# Editing a minibinder against an SLH domain-containing protein

The target is an SLH domain-containing protein from Gammaproteobacteria.

Target sequence: MKNKYAKAAVNAVLHFQNNSVNIVQSWQYAVREQFPNQIESQKKGCPKSAFLGLCEDGFVKGVPVGNYTRGTLNKSYAVKAVSILKANRNSSINSKQLWELVMDGESKTPNLQMDVVLALAESDLLNI

Starting binder sequence: MSESFGNLTPEERAEAIAFYETMLGNLREYQAELAPQLVDAMAALARVRREGAPPEEIRRAEDEVDRIERVIRINAELFAQVRRRLRALL

Predicted complex (target, then binder):
Amino acid sequence: MKNKYAKAAVNAVLHFQNNSVNIVQSWQYAVREQFPNQIESQKKGCPKSAFLGLCEDGFVKGVPVGNYTRGTLNKSYAVKAVSILKANRNSSINSKQLWELVMDGESKTPNLQMDVVLALAESDLLNI
Amino acid sequence: MSESFGNLTPEERAEAIAFYETMLGNLREYQAELAPQLVDAMAALARVRREGAPPEEIRRAEDEVDRIERVIRINAELFAQVRRRLRALL
């Protein structure tokens, strides 16, 4: 796991589990660690909305369902990615392949949404 | 890439067919897991409405039904997508 947003997603869950803060604050803590003094990198919306969107629907272990993000499109991509991962338990799938299945022929450029999903899966932090 | 299969070797085509066949089976299993969750969520909503629970408790039960219905819809759409890809290979 080499992507800083992927690391931030894993660290946000661990921070939440070990502290009595909300998951949005745990995400903010985790991206601040990965991007010290890089405020715009800390604010990147696509990986944040993918992460918080999974949390909203109960897909992240130990994080309660709730309303954490307004990024409904990135949430839908992340939730679809969970279905693809559940359907593909027997083989490795990388972020490019996962995004291609999520897009189903649409030509949108990924922005680390799948890296977040895969990092959580690889760390056994998804309820799948 | 997935809509253009003309460049696949016979082995690559066989691998893609097996991949999508496995996906369809696993998507059916996931749908089967989701169905009783929806039934339970609908029963919980009916119970809180019948008992006259506070509006926020009713809304939470409604949101839970909506959440599960959304996941079911996404899974069904993915199933249709994967079935189309498999048919294109057969």
């Amino acid at each position: 796991m080499k992507n800083k947003y992927a690391k931030a997603a894993v660290n946000a869950v661990l921070h939440f589990q070990n502290n009595s803060v909300n998951i949005v604050q745990s995400w903010q803590y985790a991206v601040r660690e990965q991007f010290p003094n890089q405020i715009e990198s800390q604010k990147k919306g696509c990986p944040k909305s993918a992460f918080l969107g999974l949390c909203e629907d109960g897909f992240v272990k130990g994080v309660p369902v709730g309303n954490y993000t307004r990024g409904t499109l990135n949430k839908s991509y992340a939730v679809k990615a969970v279905s693809i991962l559940k359907a593909n338990r027997n083989s490795s799938i990388n972020s490019k392949q996962l995004w291609e299945l999520v897009m189903d022929g649409e030509s949108k450029t990924p922005n680390l949404q799948m890296d977040v999903v895969l990092a959580l899966a690889e760390s056994d932090l998804l309820n799948i | 890439m997935s809509e253009s299969f003309g460049n696949l070797t016979p082995e690559e085509r066989a691998e893609a067919i097996a991949f999508y066949e496995t996906m369809l089976g696993n998507l059916r299993e996931y749908q089967a897991e989701l169905a009783p969750q929806l039934v339970d969520a609908m029963a919980a909503l009916a119970r809180v409405r019948r008992e006259g629970a506070p509006p926020e408790e009713i809304r939470r039960a409604e949101d839970e039904v909506d959440r599960i219905e959304r996941v079911i819809r996404i899974n069904a759409e993915l199933f249709a997508q994967v079935r189309r890809r498999l048919r294109a290979l057969l």

Nothing here was measured; all structures and outcomes are computed predictions.

## Candidate 1

Problem: With the starting design as the reference, are N26M and Q81K predicted to sacrifice binding strength?

Solution: Yes, severely. In the reference, binder Asn26 hydrogen-bonds to target Arg89 and the Ala87 backbone, and binder Gln81 to target Lys80 and the Leu101 backbone. Methionine cannot replace those bonds, and lysine may repel target Lys80, but the candidate cannot be placed reliably enough to check.

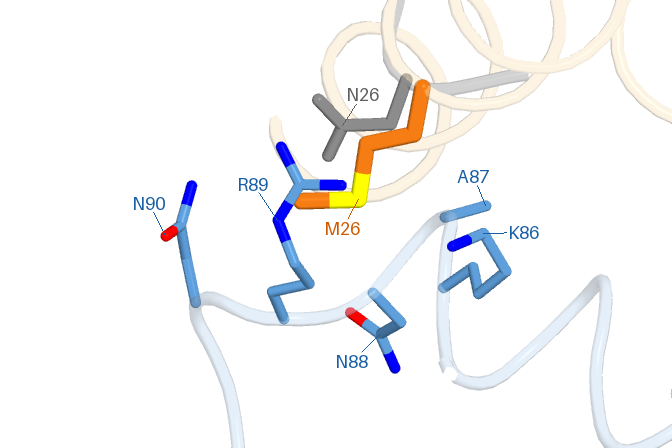
N26M overlaid on the reference pose, with the old side chain gray, the new one orange, and target residues including Ala87 and Arg89 blue. These views use one predicted model apiece and draw its polar contacts as dashes; the discussion ignores those that don't recur across predictions.

## Candidate 2

Problem: Is predicted binding gained or reduced with E29L and L78V?

Solution: Reduced. Binder Leu29 lacks glutamate's salt bridge to target Arg89. The smaller binder Val78 keeps target Ile84 but trades Ser83 for Lys80. Either the lost charge or the lost bulk could matter.

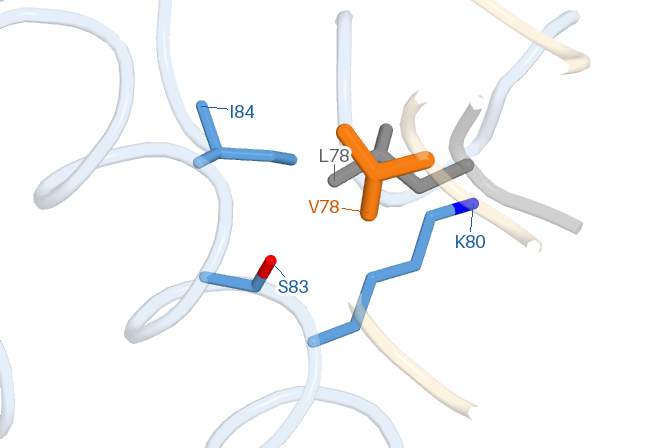
L78V beside target Lys80, Ser83 and Ile84.

## Candidate 3

Problem: What would you expect E3V, F19M and L78I to do to binding strength, if anything?

Solution: They are predicted to weaken it. The edited sites do not explain why: binder Val3 removes a like charge near target Asp104, binder Met19 still meets target Asn88, and binder Ile78 adds target Lys80. The cost may lie elsewhere, as binder Gln81 and Arg85 lose their bonds to target Lys80 and Glu100, respectively.

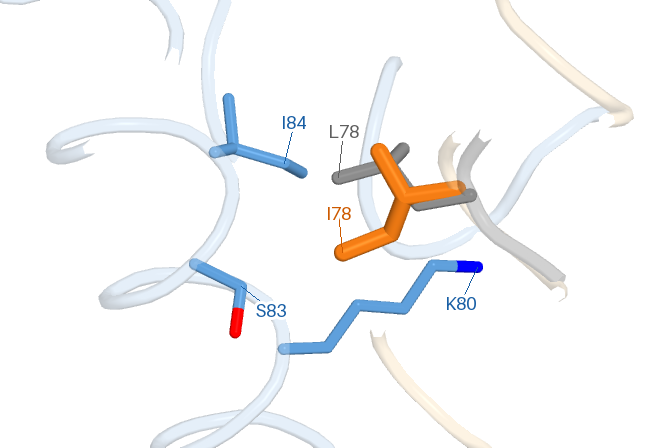
L78I beside target Lys80, Ser83 and Ile84.

## Candidate 4

Problem: Do F19Y, I68T and R70Y sacrifice binding strength?

Solution: No, predicted strength improves, and this becomes the reference. Binder Arg70 pairs with target Asp57 but sits near the positive Lys75; neutral tyrosine instead lies against target Lys75, Ser76 and Val79. Binder Tyr19 adds a hydrogen bond to target Asn88, while binder Thr68 makes no lasting contact. Relieved repulsion, broader packing and the new bond may all contribute.

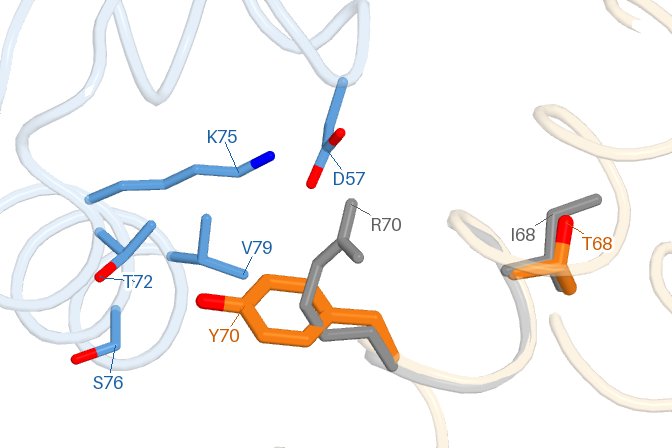
R70Y and I68T with target Asp57, Lys75, Ser76 and Val79.

## Candidate 5

Problem: Is modelled binding gained or reduced with F5P and L78F?

Solution: Gained, so both edits join the reference. Binder Phe78 keeps leucine's contacts with target Ser83 and Ile84 and also reaches Lys80 and Leu101. The ring plausibly fills this partly hydrophobic patch better. Binder position 5, in a loop, has no stable contact before or after, though an indirect contribution remains possible.

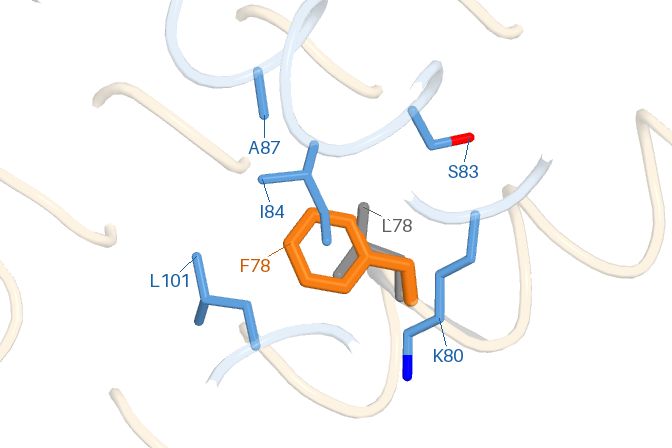
L78F among target Lys80, Ser83, Ile84 and Leu101.

## Candidate 6

Problem: What effect, if any, would you expect from Y19R, I74V and R84H?

Solution: Probably none; predicted binding is similar and the reference stays. Binder Arg19 lets go of target Asn88, binder Val74 keeps target Val79 and Lys80 but loses Ser76, and binder His84 drops the salt bridge to target Asp104. These contacts seem dispensable here, perhaps partly because binder Met23 now meets target Asn88.

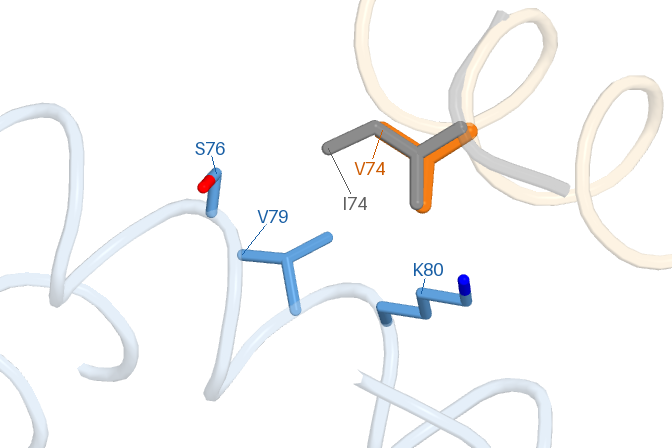
I74V beside target Ser76, Val79 and Lys80.

## Candidate 7

Problem: Do E29M and Y30H sacrifice binding strength?

Solution: Yes, a large loss is predicted. Binder Met29 cannot form the salt bridge to target Arg89, and binder His30 retains target Lys86 but loses Ser83. The first helix may need both the acid and the larger ring.

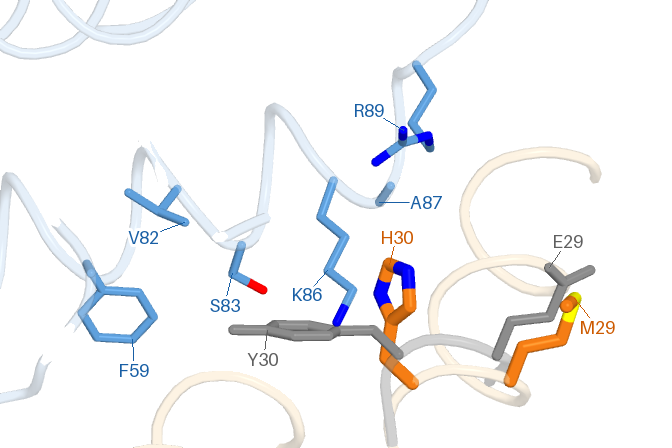
Y30H and E29M with target Ser83, Lys86 and Arg89.

## Candidate 8

Problem: Is computed binding gained or reduced with E33Y, Y70R and V71Y?

Solution: Greatly reduced. Binder Tyr33 forfeits the salt bridge to target Lys86. Binder Arg70 regains target Asp57 but again puts positive charge near Lys75. Binder Tyr71 adds a hydrogen bond to target Asp57 and contact with Val79, apparently too little to compensate.

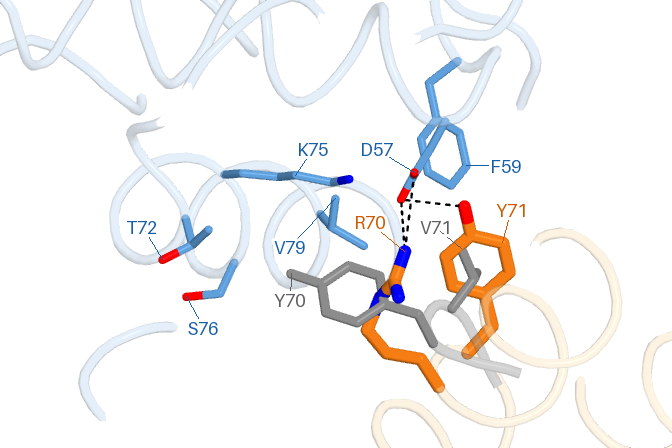
V71Y and Y70R with target Asp57, Phe59, Lys75 and Val79.

## Candidate 9

Problem: How would you expect M23F and R85Y to affect binding, if at all?

Solution: Little change is predicted, and neither edit is kept. Binder Phe23 extends beyond target Ala87 to Asn88 and Leu101, while binder Tyr19 loses target Asn88. Binder Tyr85 exchanges salt bridges with target Glu100 and Asp104 for a hydrogen bond to the latter. Gains and losses may cancel.

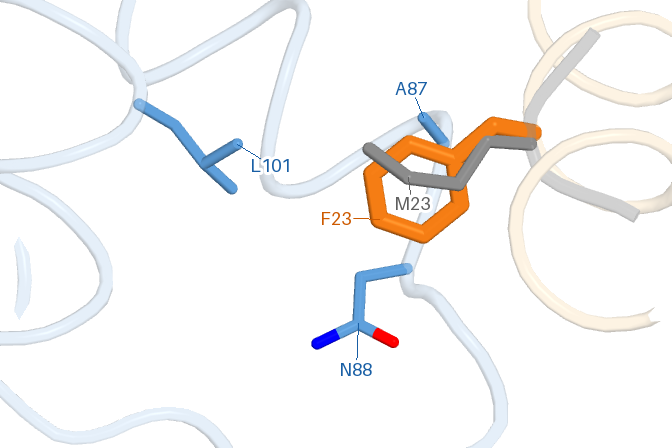
M23F beside target Ala87, Asn88 and Leu101.

## Candidate 10

Problem: Do N26E and V71L sacrifice binding strength?

Solution: Yes, predicted strength falls sharply, and no dependable arrangement emerges. Unlike binder Asn26, glutamate has no side-chain donor for the target Ala87 backbone, which may outweigh any attraction to Arg89. Leucine might also fit poorly where binder Val71 meets target Asp57 and Phe59.

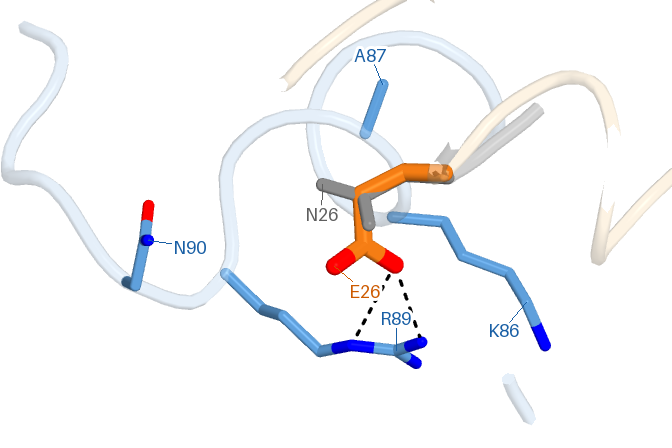
N26E with target Lys86, Ala87, Arg89 and Asn90.

## Candidate 11

Problem: Is predicted binding gained or reduced with Y30L, R67F and F78W?

Solution: Reduced by a wide margin, leaving the binder's placement uncertain. The edits replace binder Tyr30, against target Ser83 and Lys86, and binder Arg67, against target Asp57 and Val65. Tryptophan may also be too bulky for the space binder Phe78 occupies, but no single cause is isolated.

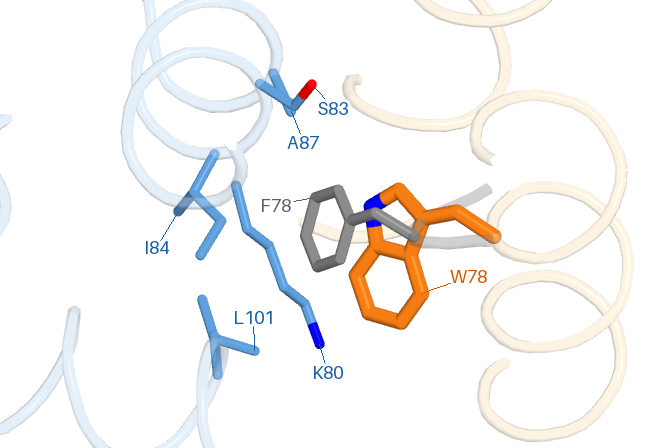
F78W overlaid on the reference pose near target Lys80, Ser83, Ile84 and Leu101.

## Candidate 12

Problem: What would you expect Y19N, E29R and R67M to do to binding?

Solution: Weaker binding is expected. The shorter binder Asn19 no longer reaches target Asn88, and binder Arg29 replaces the acidic partner of target Arg89 with a like charge. Binder Met67 preserves contact with target Asp57 and Val65. Since candidate 6 tolerates a similar loss at position 19, charge reversal is the likelier cause.

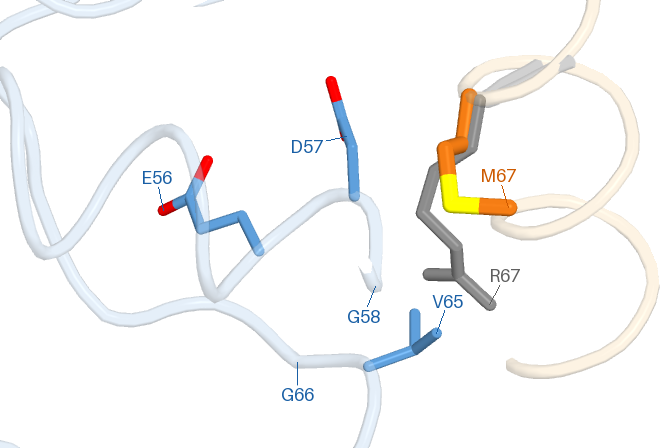
R67M beside target Asp57 and Val65.

## Candidate 13

Problem: Do Y30F and R67S sacrifice binding strength?

Solution: Yes, modelled strength drops steeply. Binder Tyr30, beside target Ser83 and Lys86, loses only its hydroxyl, while binder Ser67 may be too short to reach target Asp57 and Val65. The predicted complex is too uncertain to show which matters.

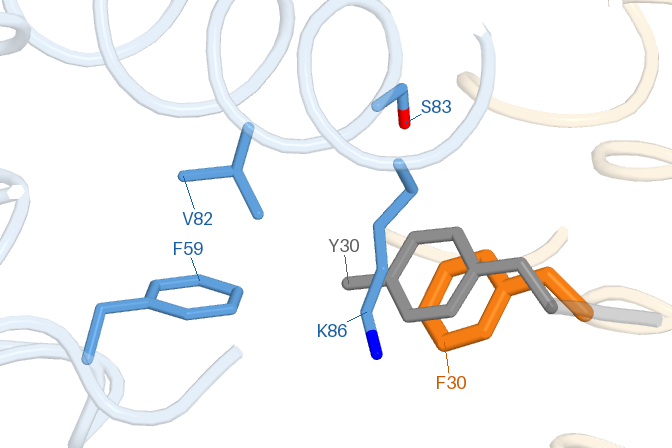
Y30F overlaid on the reference pose near target Phe59, Val82, Ser83 and Lys86.

## Candidate 14

Problem: Is computed binding gained or reduced with Y19E, F78H and R84Y?

Solution: Strongly reduced. Binder His78 hydrogen-bonds to target Ser83 but loses Lys80 and Leu101, suggesting that a polar ring substitutes poorly for phenylalanine. Binder Glu19 and Tyr84 also lose target Asn88 and Asp104, respectively, and may share the blame.

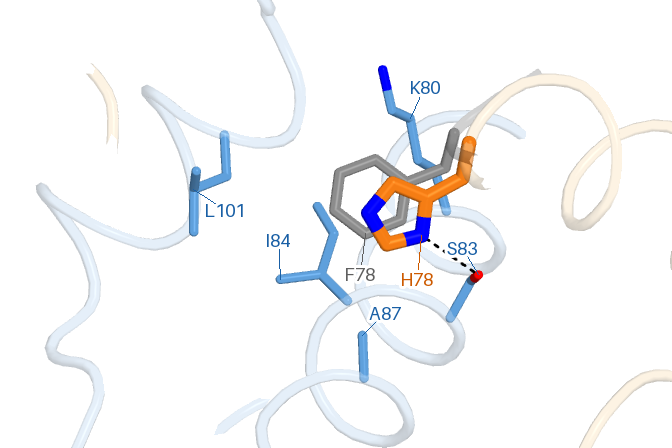
F78H among target Lys80, Ser83, Ile84 and Leu101.

## Candidate 15

Problem: What change in binding, if any, would you expect from R67I, N75Q and R84H?

Solution: Much weaker binding is predicted, with no trustworthy geometry. Lengthening binder Asn75 may spoil its hydrogen bond to target Ser83, and branched binder Ile67 may fit badly against target Asp57 and Val65. R84H is less suspect, being tolerated in candidate 6.

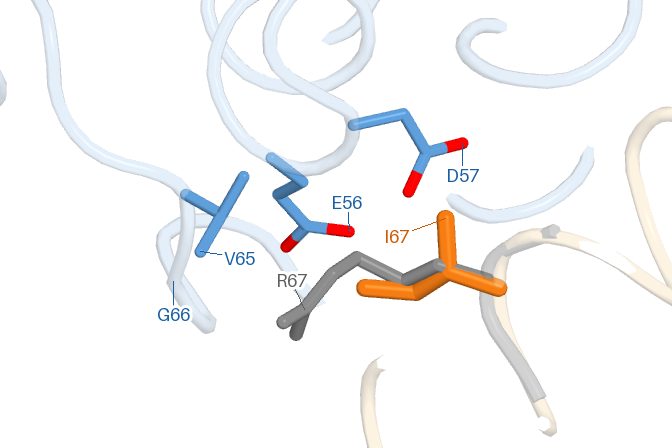
R67I overlaid on the reference pose near target Asp57 and Val65.

## Candidate 16

Problem: Do Q81N and R84Y sacrifice binding strength?

Solution: Yes, the predicted loss is large, and the new contacts are unresolved. Asparagine may be too short to bridge target Lys80 and the Leu101 backbone as binder Gln81 does. Binder Tyr84 also lacks the charge to pair with target Asp104.

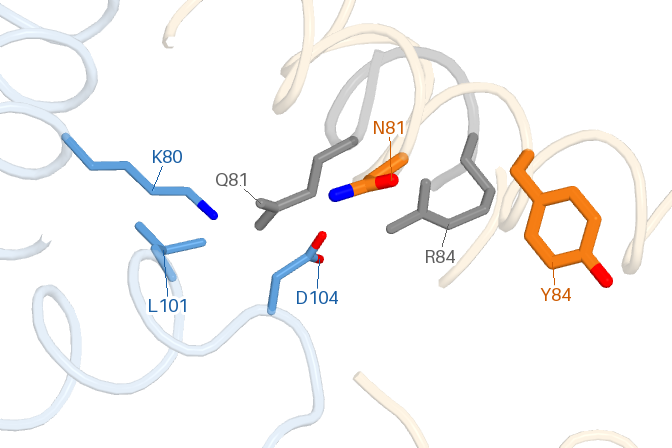
Q81N and R84Y with target Lys80, Leu101 and Asp104.

## What the target wants

Candidate 5 is best overall. It carries F5P, F19Y, I68T, R70Y and L78F, and is predicted to bind far better than the start, with a confidently modelled interface.

Final binder sequence: MSESPGNLTPEERAEAIAYYETMLGNLREYQAELAPQLVDAMAALARVRREGAPPEEIRRAEDEVDRTEYVIRINAEFFAQVRRRLRALL

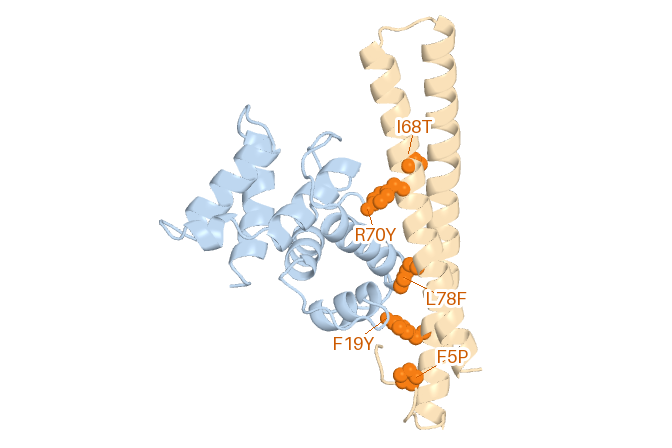
The final complex, with the target pale blue, the binder pale orange and side chains that differ from the start as orange spheres.

Because every candidate combines edits, preferences at single positions are inferences. On the binder's first helix, the predictions favor Asn26 for hydrogen bonds to target Ala87 and Arg89, Tyr30 against target Ser83 and Lys86, and acids at 29 and 33 facing target Arg89 and Lys86.

On the second helix, they favor neutral, aromatic Tyr70 beside target Lys75, compact hydrophobic residues at 71 and 74, and Phe78 against target Ile84 and Leu101. They also favor keeping a long side chain at binder position 67 and the hydrogen-bonding amides Asn75 and Gln81. Binder positions 19, 23, 74, 84 and 85 tolerate some change.

The predictions argue against removing the first helix's paired acids, altering the interface amides, placing positive charge near target Lys75 or Lys80, and making binder residue 78 smaller, bulkier or more polar.